The binder covers a surface of a Bacteroidales MmcQ/YjbR family DNA-binding protein where loops rich in aromatic residues meet largely hydrophobic strands, with charged and polar side chains nearby. The structures and binding effects described here are all predictions, not measurements.

Target sequence: MNIEEFREYCLSMDGVTEKTPFGKFARRYDSILVFYILDHMFCFVDMDDFTSVTVKSTPEEIAEIRNRHLSVSNPLNQSLRHWIQLNLNGDIPDPEIYTLVQRAYTLVQSKYTPKKNP

Starting binder, a helical minibinder of 91 residues: NSIEEMAKVIFKILKKILSEKKFNNFMEFYKEKKEEVESEGMLQEKIIFALMFLVGEQKDPKYKKILKKIIEVLEEDGDIDKLKELLKEAN

The binder initially engages through helices 2 and 3. Each trial edits the parent sequence, meaning the best binder so far.

## Trial 1

What happens when the binder receives F29Q, M42R and E45L?

Predicted affinity is much lower, and no reliable bound arrangement emerges. In the parent sequence, Phe29 rests against target Phe22 and Phe25, Met42 touches target Asp39, and Glu45 hydrogen-bonds to target His40. Giving up both a ring and a hydrogen bond plausibly costs too much.

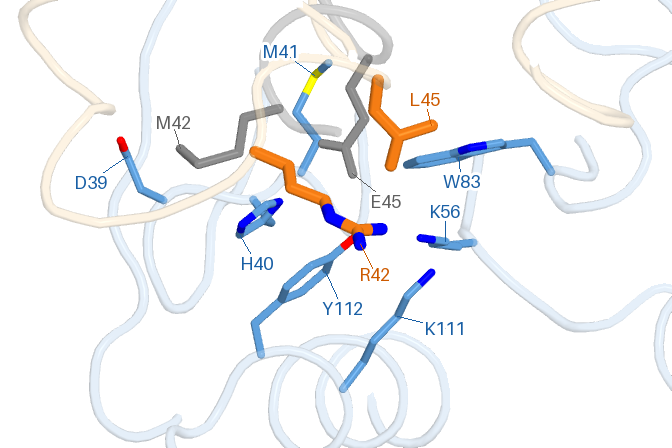
E45L and M42R near target Asp39, His40 and Met41, with old side chains gray, new ones orange and target residues blue. The close-ups each come from a single predicted structure, whose polar contacts are dashed; the text follows the consensus of the predictions, so the two can differ.

## Trial 2

How do F29Y and M42L affect the design?

They are predicted to boost binding, and both enter the parent sequence. Binder Tyr29 keeps a ring against target Phe22 and Phe25, while binder Leu42 reaches target His40 as well as Asp39. Binder Lys22 also gains packing and a hydrogen bond to the backbone of target Phe25. Preserving the aromatic contact while widening coverage may explain the gain.

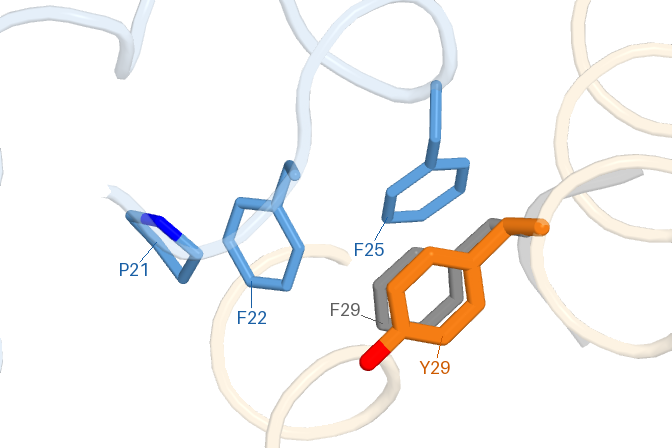
F29Y beside target Pro21, Phe22 and Phe25.

## Trial 3

What follows from E45N and F49L in helix 3?

The variant is expected to be a weaker binder. Binder Asn45 bonds to the target backbone but lacks glutamate's hydrogen bond to target His40. Binder Leu49 keeps most of phenylalanine's hydrophobic partners yet misses target Phe44, and the pose shifts. The smaller side chains may simply lack reach.

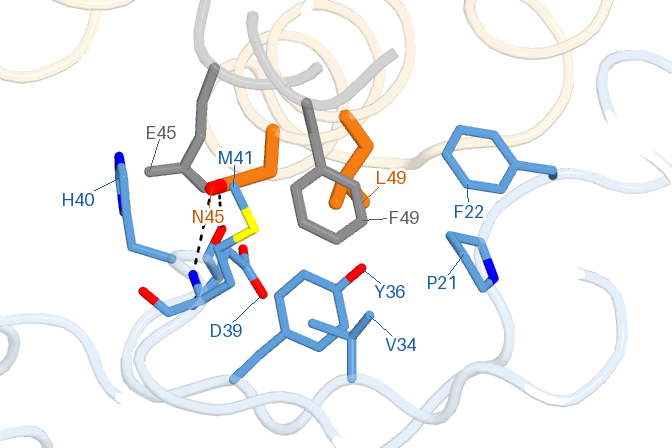
F49L and E45N near target Phe22, Val34, His40 and Met41.

## Trial 4

How does helix 3 respond to E45Q, A50G and F53Y?

Predicted affinity is lower. In a shifted pose, binder Gln45 lacks the bond to target His40, and binder Gly50 only grazes target Phe25, where alanine packed. Binder Tyr53 trades target Ile32 and Leu76 for Phe25 and Ala26, perhaps because its hydroxyl suits that hydrophobic spot poorly.

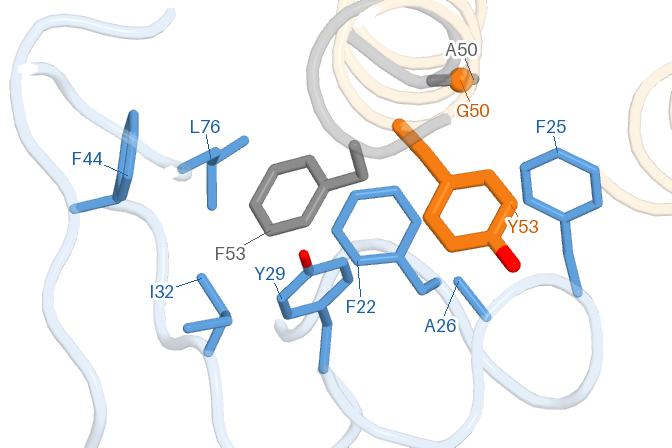
F53Y and A50G among target Phe22, Phe25, Ile32 and Leu76.

## Trial 5

What do F26N, L42H and E75K do together?

They are predicted to diminish binding sharply, leaving no dependable pose. Binder Phe26 had leaned on target Phe25, and binder Leu42 on target Asp39 and His40, whereas binder Glu75 hardly met the target. Making two hydrophobic contact residues polar is a likely cause.

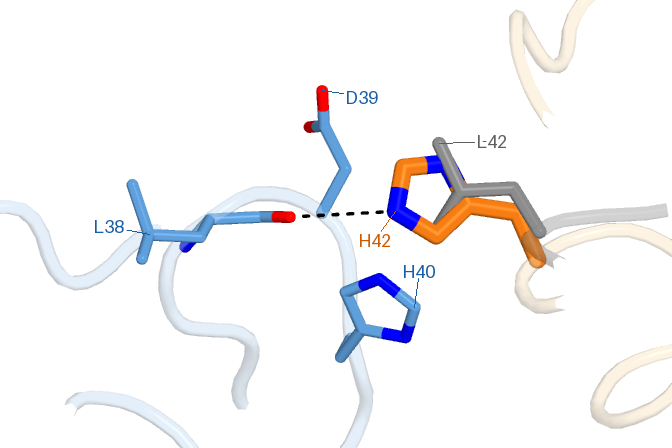
L42H beside target Leu38, Asp39 and His40.

## Trial 6

Where do E45D, F49R and V55E take the design?

It is expected to be a much weaker binder, and cannot be placed with confidence. Arginine brings charge to where binder Phe49 nestled among target Pro21, Phe22, Val34, Met41 and Phe44, probably at a steep desolvation cost. Shortening binder Glu45 and charging binder position 55, next to target Gln78, may contribute.

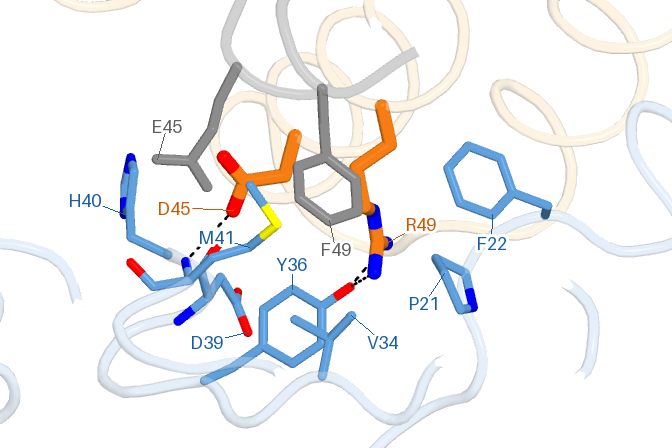
F49R and E45D near target Phe22, Val34, His40 and Met41.

## Trial 7

What is the effect of Y29W, F53L and G56H?

Predicted affinity is about the same, so the parent sequence stays. As the pose shifts, binder position 29 loses target Phe22, and binder position 53 loses target Ile32 and Leu76. Binder His56, however, packs against target Leu76 and bonds to its backbone, where glycine made little contact. Gains and losses may cancel.

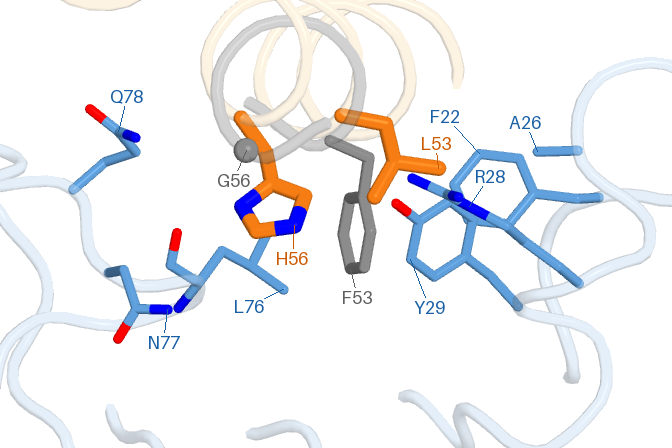
F53L and G56H near target Phe22, Tyr29 and Leu76.

## Trial 8

How does the binder fare with F26I and F49H?

Its predicted affinity is far lower. Binder Ile26 still meets target Phe25, but binder His49 retains only target Pro21 and Met41, losing Phe22, Val34 and Phe44. A smaller, more polar ring seems a poor filler for this patch, although F26I may share responsibility.

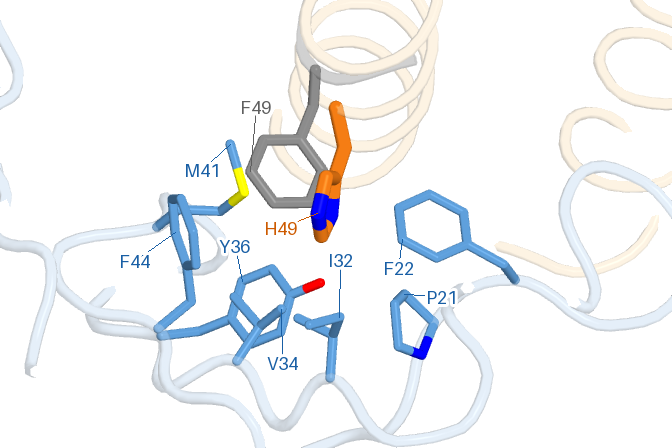
F49H among target Pro21, Phe22, Val34, Met41 and Phe44.

## Trial 9

What comes of E28D, K68R and E75H?

The combination is predicted to diminish binding. Binder Asp28 loses glutamate's salt bridge to target Lys24, and the two edited helix 4 positions lose their faint contacts. Yet binder Glu57 gains a salt bridge to target Arg28, so the contacts offer no clear explanation.

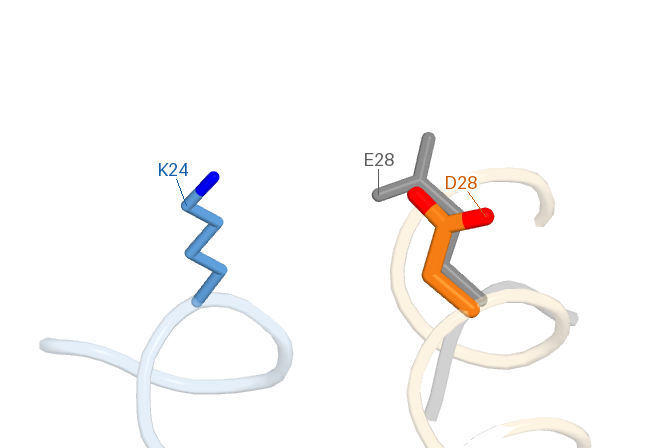
E28D beside target Lys24.

## Trial 10

What if the binder carries E36L, E45M and F49V?

A far weaker binder is expected, with no trustworthy pose. The edits remove the carboxylates that paired with target Lys19 and His40, and valine is much smaller than binder Phe49. Polar anchoring and hydrophobic filling probably suffer together.

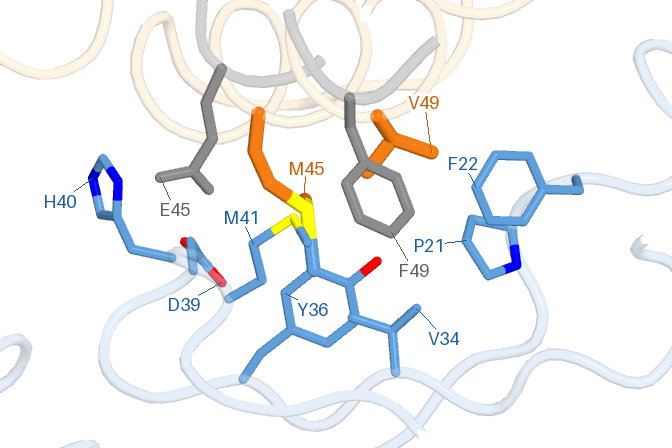
F49V and E45M near target Phe22, Val34, His40 and Met41.

## Trial 11

How do F26V, E45K and E57T compare with the parent sequence?

Predicted affinity is much lower, and the binder's placement becomes uncertain. The original residues packed against target Phe25 and hydrogen-bonded to target His40 and Tyr29, respectively. Removing a ring, reversing a charge and shortening a polar side chain could disrupt each of these.

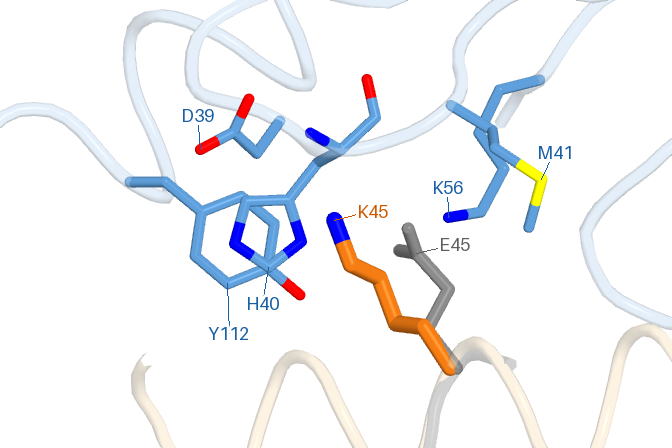
E45K, overlaid on the parent sequence's pose, near target Asp39, His40 and Lys56.

## Trial 12

What results from V55F and E76V?

Predicted affinity is essentially unchanged, and neither edit is kept. Binder Phe55 touches target Gln78 as valine did. Binder Val76 still meets target Arg81 but cannot form glutamate's salt bridge. A new bridge from binder Glu57 to target Arg28 may compensate.

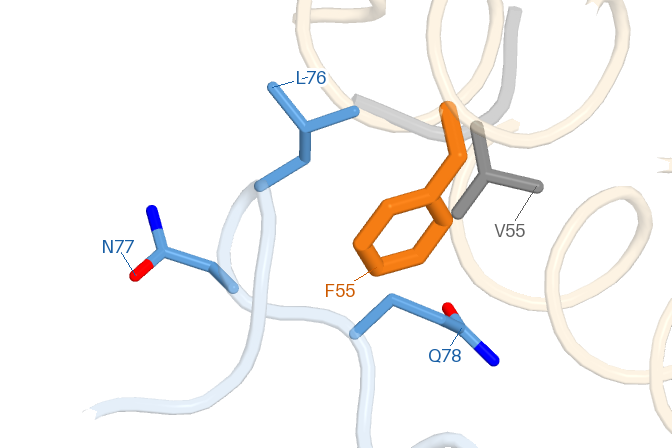
V55F beside target Leu76, Asn77 and Gln78.

## Trial 13

How do Y29M, E45T and E76D play out?

The variant is expected to bind about as well, and the parent sequence stands. Binder Met29 keeps target Phe25 but loses Phe22. Binder Thr45 and Asp76 exchange bonds with target His40 and Arg81 for backbone-mediated bonds with target Asp39 and Lys111. In the shifted pose, binder Gln44 bonds to target His40, possibly covering for the missing glutamate.

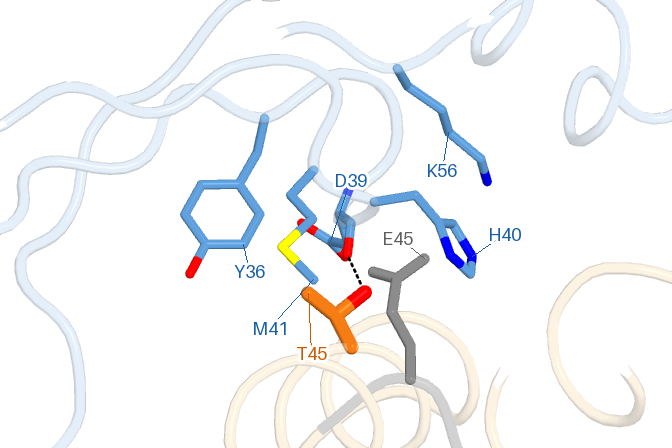
E45T near target Tyr36, Asp39, His40 and Met41.

## Trial 14

What do A50V and E75R bring?

They are predicted to diminish binding. Binder Val50 contacts target Phe22 instead of Phe25, binder Lys22 also lets go of target Phe25, and binder Arg75 merely brushes target Leu80. Valine's bulk may disturb the fit against this loop, though new hydrogen bonds elsewhere cloud that reading.

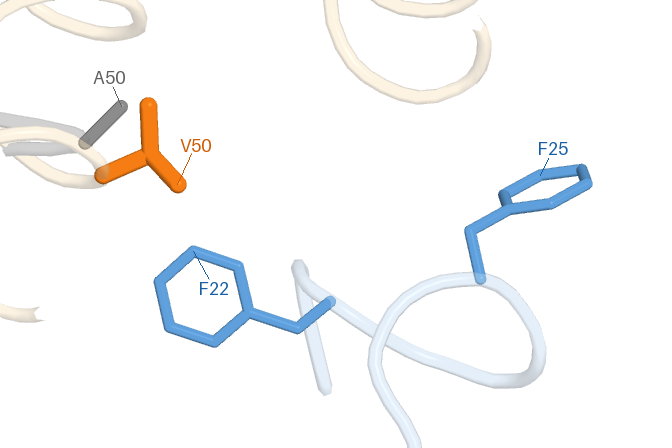
A50V beside target Phe22 and Phe25.

## Trial 15

What happens with E28D, K46F and E72D?

Predicted affinity is much higher, and all three edits join the parent sequence. Binder Lys46 scarcely reached the target, whereas Phe46 lies against target Lys19 and Pro21. Binder Asp72 newly contacts target Arg81, while binder Asp28 gives up the bridge to target Lys24.

The pose shifts, adding hydrogen bonds from binder Asn25 and Tyr29 to the target backbone and from binder Ser39 to target Asp39. A ring against proline buries nonpolar surface, making K46F a plausible contributor, but no variant isolates it.

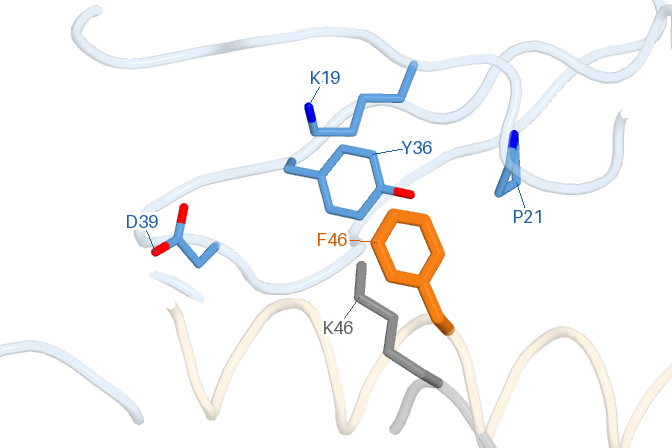
K46F near target Lys19, Pro21, Tyr36 and Asp39.

## Trial 16

How does the design respond to E45S and E75D?

It is expected to be a weaker binder. Binder Glu75 now forms a salt bridge to target Lys56 and a hydrogen bond to target Trp83, and aspartate preserves both. Binder Ser45 bonds to the target backbone but loses target His40, which makes it the likelier cause.

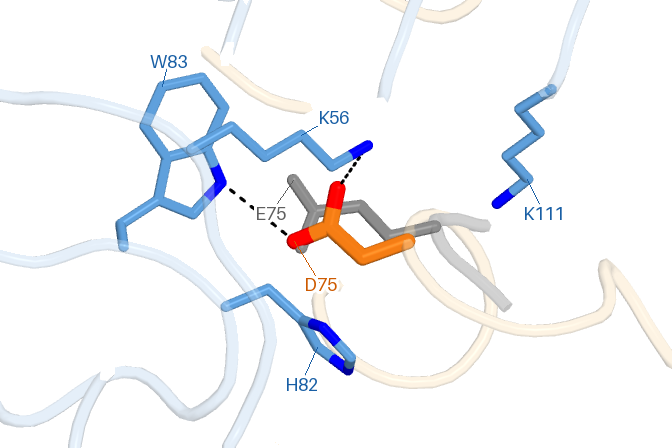
E75D among target Lys56, His82, Trp83 and Lys111.

## Trial 17

What follows from Y29G, K64R and K68F?

These edits are predicted to diminish binding greatly. Binder Gly29 loses tyrosine's hold on target Pro21 and only skims target Phe25, and glycine may also loosen the helix. Binder Arg64 and Phe68 lack the lysines' hydrogen bonds to target Gln78 and Ser79. The new ring's packing along target Gln78 to Leu80 apparently cannot compensate.

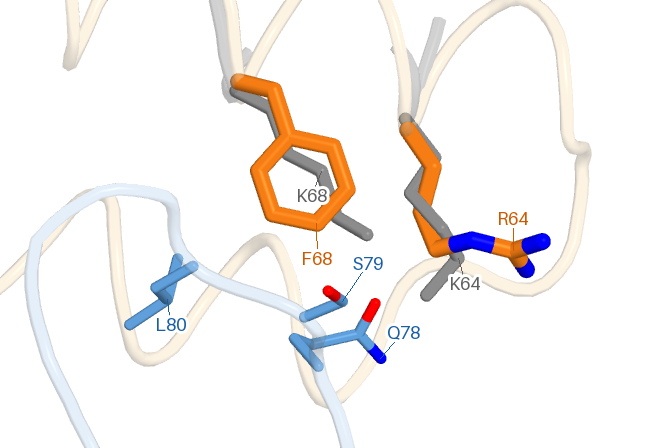
K68F and K64R near target Gln78, Ser79 and Leu80.

## What the target wants

The best design comes from trial 15 and carries E28D, F29Y, M42L, K46F and E72D. It is expected to be a much stronger binder than the starting design.

Final sequence: NSIEEMAKVIFKILKKILSEKKFNNFMDYYKEKKEEVESEGLLQEFIIFALMFLVGEQKDPKYKKILKKIIDVLEEDGDIDKLKELLKEAN

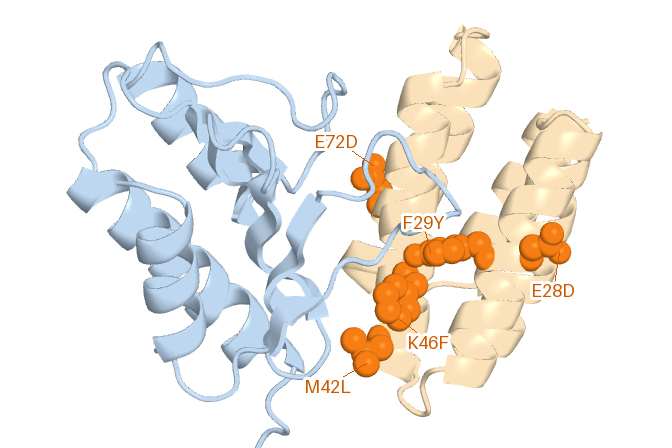
The final complex, with the target pale blue, the binder pale orange and side chains that differ from the start as orange spheres.

Because edits always come in groups, preferences at single positions are inferred. The predictions favor an aromatic core on the binder: Phe49 on the hydrophobic patch around target Val34, Met41 and Phe44, with binder Phe26, Tyr29, Phe46 and Phe53 around the target loop holding Pro21, Phe22 and Phe25. Binder positions 29 and 53 can accept other sizeable hydrophobic residues, while leucine suits position 42 and alanine position 50.

Around this core, the predictions favor matched polar partners: binder Glu45 with target His40, binder Lys64 and Lys68 with target Gln78 and Ser79, and acidic binder residues 72, 75 and 76 facing target Lys56 and Arg81. They disfavor smaller or polar replacements for binder Phe26 and Phe49, glycine at packing positions, and losing the bond to target His40 without another residue to supply it.